A binder for this site on a bacterial class I SAM-dependent methyltransferase faces a mixed chemical problem: the surface interleaves greasy side chains, which favor burial, with polar and charged ones, which need partners if they lose their water. The binding effects described here come from structure-based prediction, not from measurement.

Target sequence: MITAAEQRYKKQPQARFILSSVPYQVADFSAASGIFNVRMGRSDEEWWGYLKATLDSLDRTSRLGFAFNCLTSYSDADKMRDYLYYADPCLLFDHCKRFYSSNVALLHDYGLYEFTILVRKQ

Starting nanobody: QVQLQESGGGLVQAGGSLRLSCAASAAINNRFVVGWYRQAPGKERAAAAAANAAGQGFAADSVKGRFTISRDNAKNTVYLQMNSLKPEDTAVYYCAAVDTRYGGEEYWGQGTQVTVSS

Predicted structure:
Amino acid sequence: MITAAEQRYKKQPQARFILSSVPYQVADFSAASGIFNVRMGRSDEEWWGYLKATLDSLDRTSRLGFAFNCLTSYSDADKMRDYLYYADPCLLFDHCKRFYSSNVALLHDYGLYEFTILVRKQ
Amino acid sequence: QVQLQESGGGLVQAGGSLRLSCAASAAINNRFVVGWYRQAPGKERAAAAAANAAGQGFAADSVKGRFTISRDNAKNTVYLQMNSLKPEDTAVYYCAAVDTRYGGEEYWGQGTQVTVSS
Repeated sequence: MITAAEQRYKKQPQARFILSSVPYQVADFSAASGIFNVRMGRSDEEWWGYLKATLDSLDRTSRLGFAFNCLTSYSDADKMRDYLYYADPCLLFDHCKRFYSSNVALLHDYGLYEFTILVRKQ
Repeated sequence: QVQLQESGGGLVQAGGSLRLSCAASAAINNRFVVGWYRQAPGKERAAAAAANAAGQGFAADSVKGRFTISRDNAKNTVYLQMNSLKPEDTAVYYCAAVDTRYGGEEYWGQGTQVTVSS
């Protein structure tokens, strides 16, 4: 959950936690929670495009780094809903390493049907 | 633990509008995916619209452009604005809050009937 990112960065003096949308202005650190979960009837391609565009914006507006969460593809099948998006944590981790920073953490050890990715910009 | 109560259903002529409300007994704004589901006679219950924890609303293709979900976190209330209603929109409409990150617990209202006459 985004709380794991908050625990890692909560003593940073210019950390910003954004709960609803990407920021308009540059911050030292941004955290986005719950913005990728509801895709409704959009295709995987459409939703991937939205996800990448949103991450690109977080990268441009976050000087020290950013964090976000998604529901995990490791969720139990009987808990999944067809209007929700369940991301592959490994594919998103790989994407973040390739396009945003070598310093990426994948947090999937806190007992929820989600994961958090933290991207640090050196 | 969360109780949901729907209101605003009724009989409406085709082309008309209705606004459904769902009052929640506890805060649902930062934890739940909240949505409206419907079940027409002889059909399975299906999601019509849902809002993520950030308050962004999404609608199913069958009602896209006609139904809009919104939430008022200060009042713990979720709304479904239904415009340009068609007879095929006739169904029982249920409000639901789903805790998909915390084991998938679901909280459901009792449902409200919407009937669209031709």

Numbering runs sequentially along each chain, not by an antibody scheme. Swaps are always in the binder, and three-letter residues are the target's unless marked otherwise. Each mutant is built on and compared with the working design, the best so far.

## Mutant 1

Problem: Glutamine 56 grazes Ile35 and Tyr50, and threonine 100 rests on Leu71 and Leu84. What follows from glutamine 56 to leucine and threonine 100 to methionine?

Solution: A predicted loss. No reliable pose emerges, so contacts cannot explain it, but added greasiness alone is evidently insufficient.

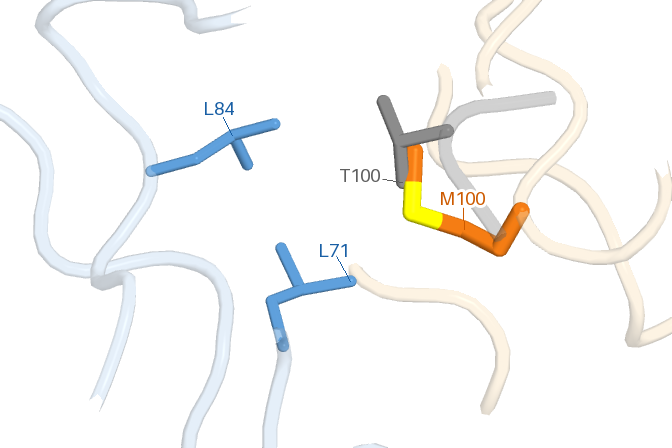
Threonine 100 to methionine near Leu71 and Leu84, with the old side chain gray, the new one orange and target residues blue. In every panel, a dashed line is a polar contact in that particular model; the text follows the consensus of the predictions, so the two can differ.

## Mutant 2

Problem: Consider valine 33 to tryptophan, alanine 50 to tryptophan and phenylalanine 58 to tyrosine. The originals touch Val38 and Leu84; Tyr83; and Val38, Met40 and Trp47, respectively. How does the mutant fare?

Solution: The modelled interface deteriorates sharply, and placement becomes uncertain. Two tryptophans may overcrowd this patch.

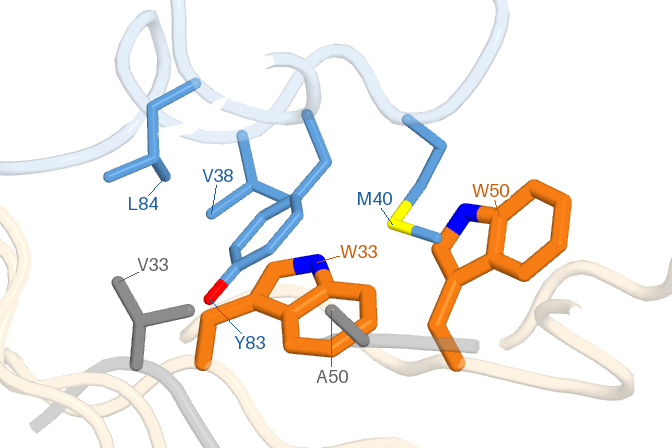
Valine 33 and alanine 50 to tryptophan, near Val38, Met40, Tyr83 and Leu84.

## Mutant 3

Problem: What about glutamine 56 to glutamate, alanine 59 to tryptophan and threonine 100 to glutamate? The first two barely reach Ile35, Tyr50 and Met40, while the threonine meets Leu71 and Leu84.

Solution: The trio is predicted to weaken binding, with no dependable pose. Burying a carboxylate against leucines could contribute.

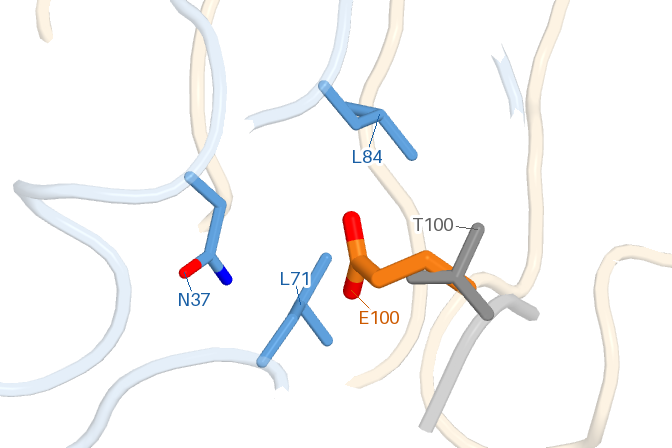
Threonine 100 to glutamate near Asn37, Leu71 and Leu84.

## Mutant 4

Problem: Alanine 50 lies against Tyr83, and glycine 103 skims Lys79 and Tyr113. What do alanine 50 to aspartate and glycine 103 to arginine do?

Solution: They bring a predicted loss and unsettled docking. Aspartate may resist burial, and arginine may be repelled by Lys79.

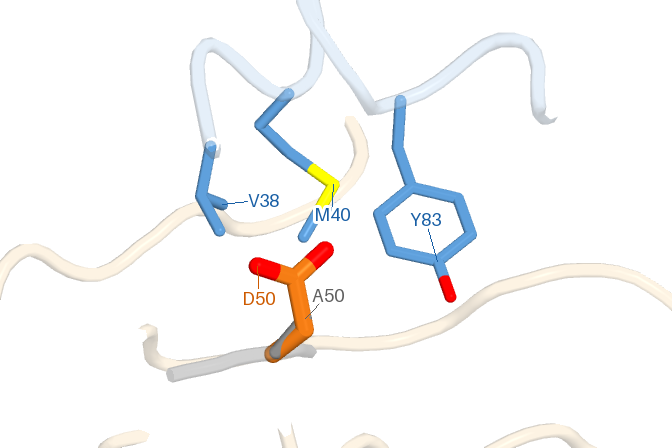
Alanine 50 to aspartate, overlaid on the earlier pose near Val38, Met40 and Tyr83.

## Mutant 5

Problem: Alanine 54 touches Ser20, and phenylalanine 58 covers Val38, Met40 and Trp47. What comes of alanine 54 to valine and phenylalanine 58 to tyrosine?

Solution: Predicted binding is essentially unchanged, and the starting design stays. Valine meets Ile35, while tyrosine trades Trp47 for Arg42, suggesting contacts are exchanged without net benefit.

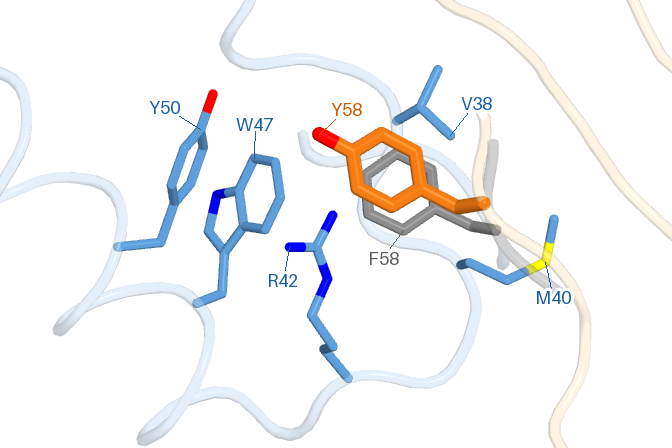
Phenylalanine 58 to tyrosine near Val38, Met40, Arg42 and Trp47.

## Mutant 6

Problem: Alanine 53 brushes Gly34, and threonine 100 sits on Leu71 and Leu84. How do alanine 53 to glutamate and threonine 100 to isoleucine perform?

Solution: A large predicted gain makes this the working design. Glutamate settles against Gly34, and isoleucine adds Asn37 to both leucines. The binder's Arg101 gains a hydrogen bond to Ser33, though its Val33 leaves Leu84. Isoleucine keeps threonine's branching without the hydroxyl, which plausibly suits the leucines, but neither swap is tested alone.

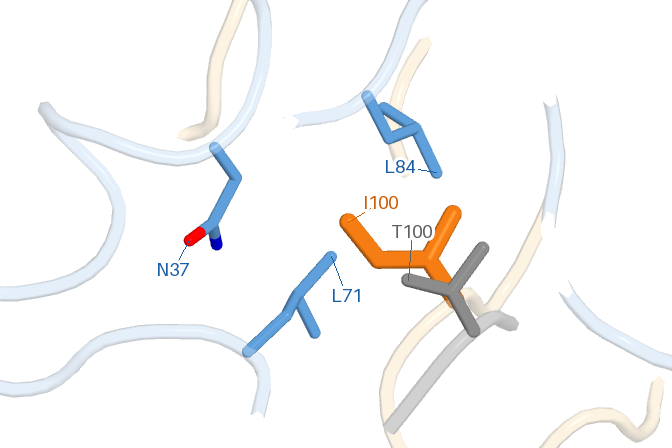
Threonine 100 to isoleucine near Asn37, Leu71 and Leu84.

## Mutant 7

Problem: Asparagine 52 contacts Val38, alanine 54 now grazes Ile35, and valine 98 skims Arg81 and Tyr83. What follows from asparagine 52 to serine, alanine 54 to serine and valine 98 to alanine?

Solution: The modelled interface deteriorates badly. Serine 52 keeps Val38, serine 54 hydrogen-bonds to the Leu19 backbone, and alanine 98 has no steady partner. Binder contacts with Gly34, Met40 and Gly41 disappear, so the new bond may come with a costly shift.

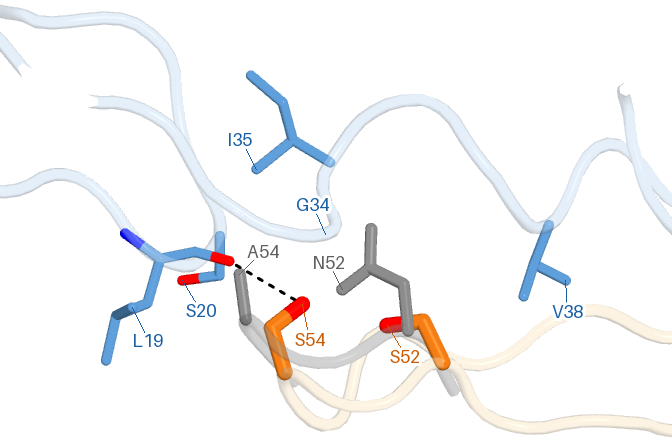
Asparagine 52 and alanine 54 to serine, near Leu19, Ser20 and Val38.

## Mutant 8

Problem: Take alanine 50 to serine, glutamate 53 to alanine and alanine 59 to proline. Glutamate rests on Gly34, both alanines brush Met40, and alanine 50 also brushes Val38. What happens?

Solution: A large predicted loss, without a trustworthy pose. Proline could distort the backbone, and serine brings polarity to a greasy patch.

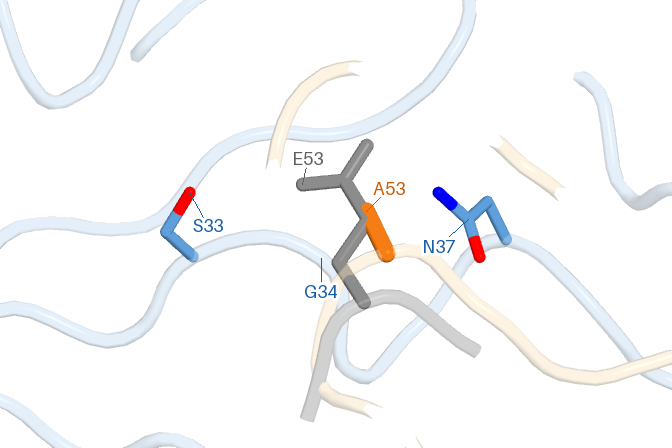
Glutamate 53 to alanine near Ser33, Gly34 and Asn37.

## Mutant 9

Problem: What results from alanine 51 to lysine, alanine 54 to leucine and alanine 59 to methionine? These alanines only graze Val38, Ile35 and Met40, respectively.

Solution: The swaps are predicted to weaken binding greatly, and no clear arrangement emerges. Light contact may not mean spare room.

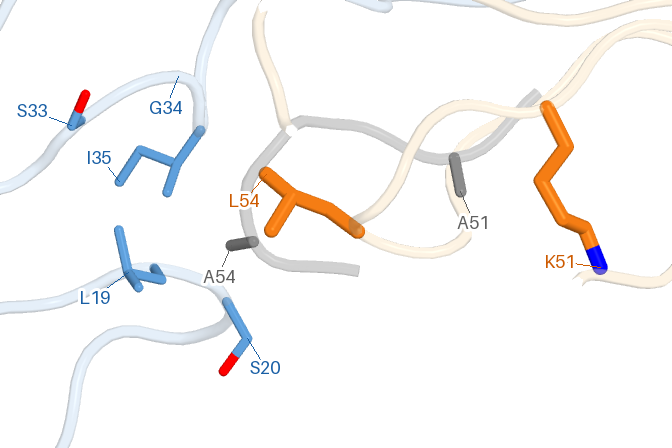
Alanine 54 to leucine and alanine 51 to lysine, near Leu19, Gly34 and Ile35.

## Mutant 10

Problem: Asparagine 52 leans on Val38, and glutamate 106 forms a salt bridge with Arg81. What do asparagine 52 to leucine and glutamate 106 to threonine bring?

Solution: A steep predicted loss, with the pose in doubt. Threonine cannot form that salt bridge, though leucine may also fit poorly.

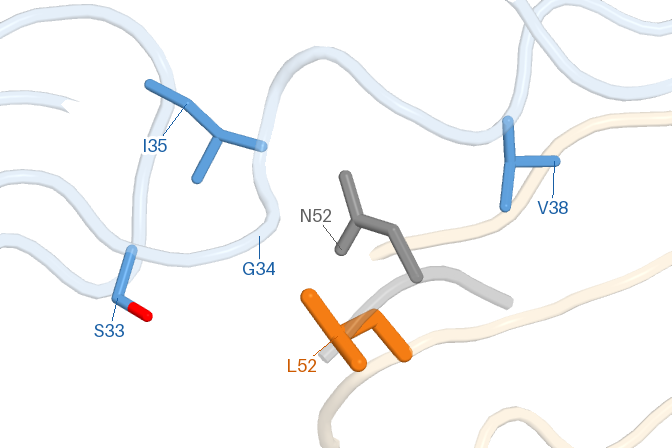
Asparagine 52 to leucine, overlaid on the earlier pose near Gly34, Ile35 and Val38.

## Mutant 11

Problem: Arginine 101 pairs with Glu114 and hydrogen-bonds to Ser33 and, backbone to backbone, Tyr113. Glycine 103's backbone bonds to Lys79. What about arginine 101 to phenylalanine and glycine 103 to valine?

Solution: The modelled interface deteriorates severely. Phenylalanine meets Met1 and Leu112, and valine meets Tyr113, but those polar links all vanish. Greasy contact seems a poor substitute for them.

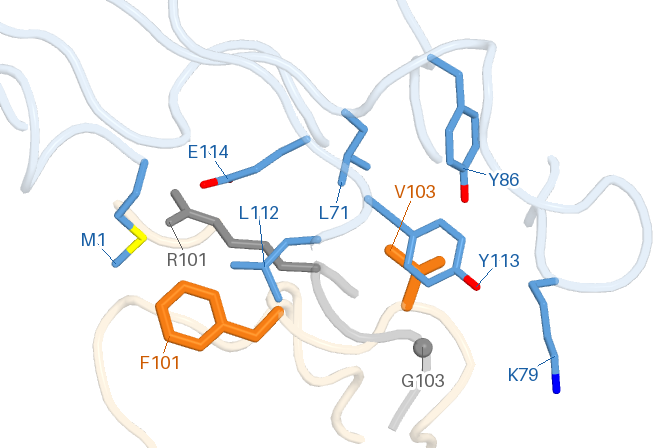
Arginine 101 to phenylalanine and glycine 103 to valine, near Lys79, Leu112, Tyr113 and Glu114.

## Mutant 12

Problem: Valine 33 touches Val38, while alanine 50 barely reaches Val38 and Met40. How do valine 33 to isoleucine and alanine 50 to valine fare?

Solution: The modelled interface improves, and both swaps enter the working design. Isoleucine keeps Val38, and valine nestles against Val38, Met40 and Tyr83. Modest nonpolar growth probably fills space that tryptophan, aspartate and serine at 50 suit less well.

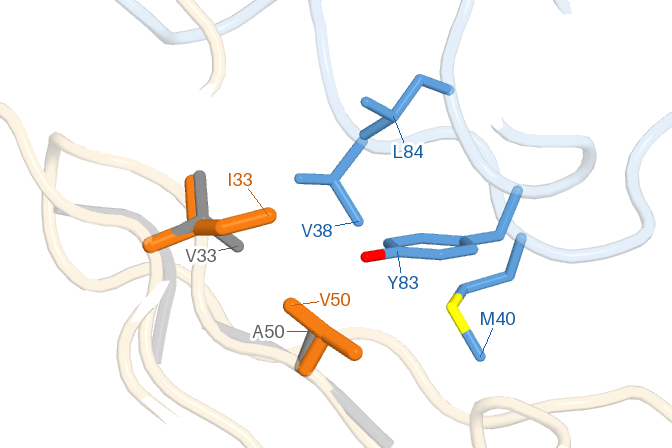
Alanine 50 to valine and valine 33 to isoleucine near Val38, Met40 and Tyr83, with the old binder overlaid on the new pose.

## Mutant 13

Problem: Asparagine 30 has no steady partner, valine 98 grazes Arg81, and glycine 103 skims Lys79 and Tyr113. What follows from asparagine 30 to serine, valine 98 to leucine and glycine 103 to tryptophan?

Solution: The set is predicted to strengthen binding and joins the working design. Serine stays unengaged and leucine just brushes Tyr83, while tryptophan lies against Lys79, Arg81 and Tyr113. Its broad ring suits cationic and aromatic neighbors, making it a likely, though unisolated, contributor.

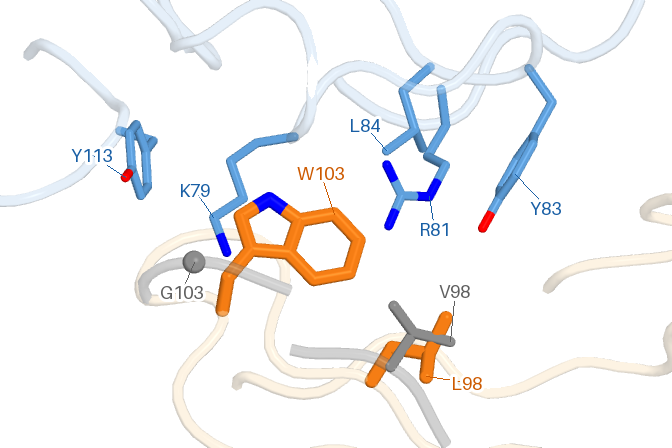
Glycine 103 to tryptophan and valine 98 to leucine, near Lys79, Arg81, Tyr83 and Tyr113.

## Mutant 14

Problem: Leucine 98 brushes Tyr83, isoleucine 100 contacts Asn37, Leu71 and Leu84, and tyrosine 102 covers Leu112. What comes of leucine 98 to tyrosine, isoleucine 100 to leucine and tyrosine 102 to leucine?

Solution: The predicted loss is large. Tyrosine 98 grazes Lys79 and Leu84, leucine 100 keeps only Leu71, and leucine 102 hardly reaches Leu112. The binder's Trp103 leaves Lys79 and Arg81, suggesting this loop, CDR3, is displaced.

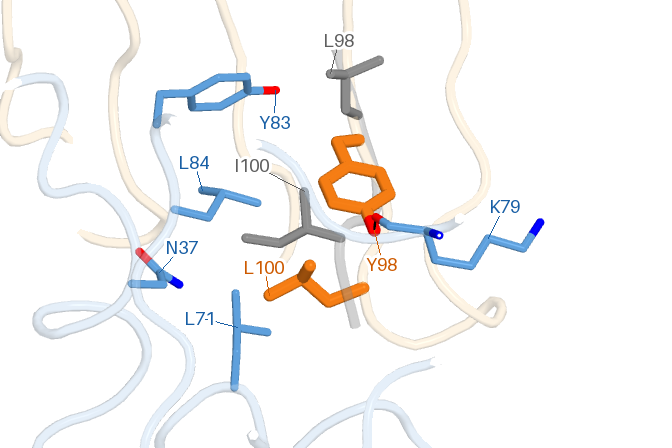
Isoleucine 100 to leucine and leucine 98 to tyrosine, near Leu71, Lys79 and Leu84.

## Mutant 15

Problem: Glutamine 56 skims Ile35 and Tyr50, leucine 98 skims Tyr83, and tryptophan 103 spans Lys79, Arg81 and Tyr113. What about glutamine 56 to tryptophan, leucine 98 to tryptophan and tryptophan 103 to glutamine?

Solution: The modelled interface deteriorates. Tryptophan 56 spreads over Ser20, Ser21, Ile35 and Tyr50, and tryptophan 98 takes Arg81. Glutamine keeps Lys79 and Tyr113 and bonds to the Asp76 backbone. These contacts do not explain the decline, though the missing ring at 103 may matter.

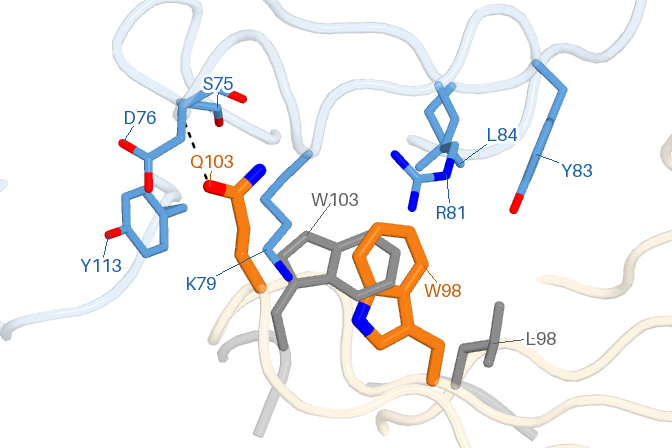
Tryptophan 103 to glutamine and leucine 98 to tryptophan, near Asp76, Lys79, Arg81 and Tyr113.

## Mutant 16

Problem: Consider phenylalanine 58 to leucine, isoleucine 100 to phenylalanine and tyrosine 102 to isoleucine. The originals touch Val38, Met40 and Trp47; Asn37, Leu71 and Leu84; and Leu112, respectively. What happens?

Solution: Binding is predicted to weaken markedly. Positions 58 and 102 keep their partners, but phenylalanine 100 trades Asn37 and Leu71 for Arg81. The binder's Trp103 loses Lys79 and Arg81, perhaps crowded out.

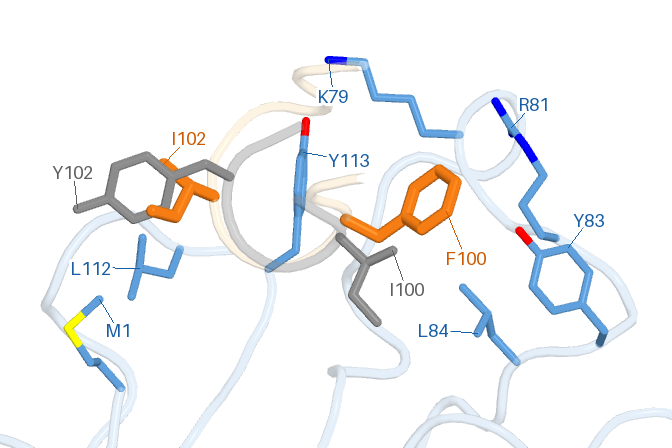
Isoleucine 100 to phenylalanine and tyrosine 102 to isoleucine, near Arg81, Leu84 and Leu112.

## Mutant 17

Problem: Isoleucine 100 meets Asn37, Leu71 and Leu84, arginine 101 binds Ser33, Tyr113 and Glu114, and tyrosine 102 covers Leu112. How do isoleucine 100 to leucine, arginine 101 to histidine and tyrosine 102 to histidine perform?

Solution: They give a predicted loss. Positions 100 and 102 retain their partners, and histidine 101 hydrogen-bonds to Tyr113 and Glu114. However, the salt bridge and Ser33 bond go, and the binder's Trp103 leaves Arg81. Mostly neutral histidine probably complements Glu114 less well.

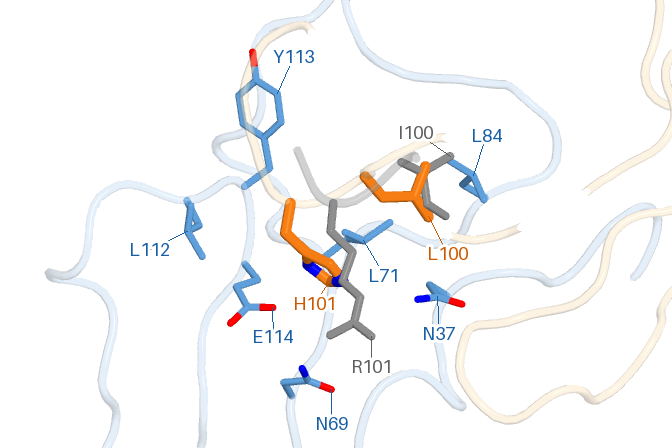
Arginine 101 to histidine and isoleucine 100 to leucine, near Leu71, Tyr113 and Glu114.

## What the target wants

The best design is mutant 13, which also carries the swaps of mutants 6 and 12. Its interface is confidently modelled and represents a large predicted gain over the start.

Final sequence: QVQLQESGGGLVQAGGSLRLSCAASAAINSRFIVGWYRQAPGKERAAAAVANEAGQGFAADSVKGRFTISRDNAKNTVYLQMNSLKPEDTAVYYCAALDIRYWGEEYWGQGTQVTVSS

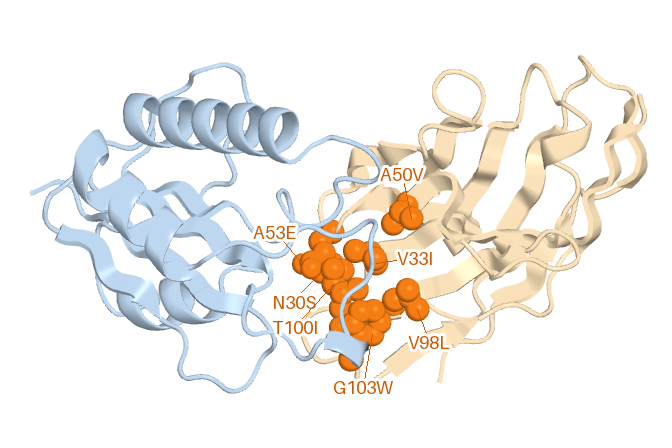
The final complex, with the target pale blue, the binder pale orange and changed side chains as orange spheres.

The predictions favor modest nonpolar side chains, the binder's Ile33 and Val50, on the patch formed by Val38, Met40 and Tyr83, flanked by aromatics at binder positions 37 and 58. The best design also sets asparagine 52 against Val38 and glutamate 53 against Gly34.

In CDR3, they favor isoleucine 100 on Leu71 and Leu84, arginine 101 paired with Glu114, tyrosine 102 over Leu112, and tryptophan 103 across Lys79, Arg81 and Tyr113.

They disfavor bulky or polar residues at 50, charge or a ring at 100, removing the charge at 101, and swaps that dislodge the ring at 103. Because the swaps come in groups, each single-position preference remains an inference.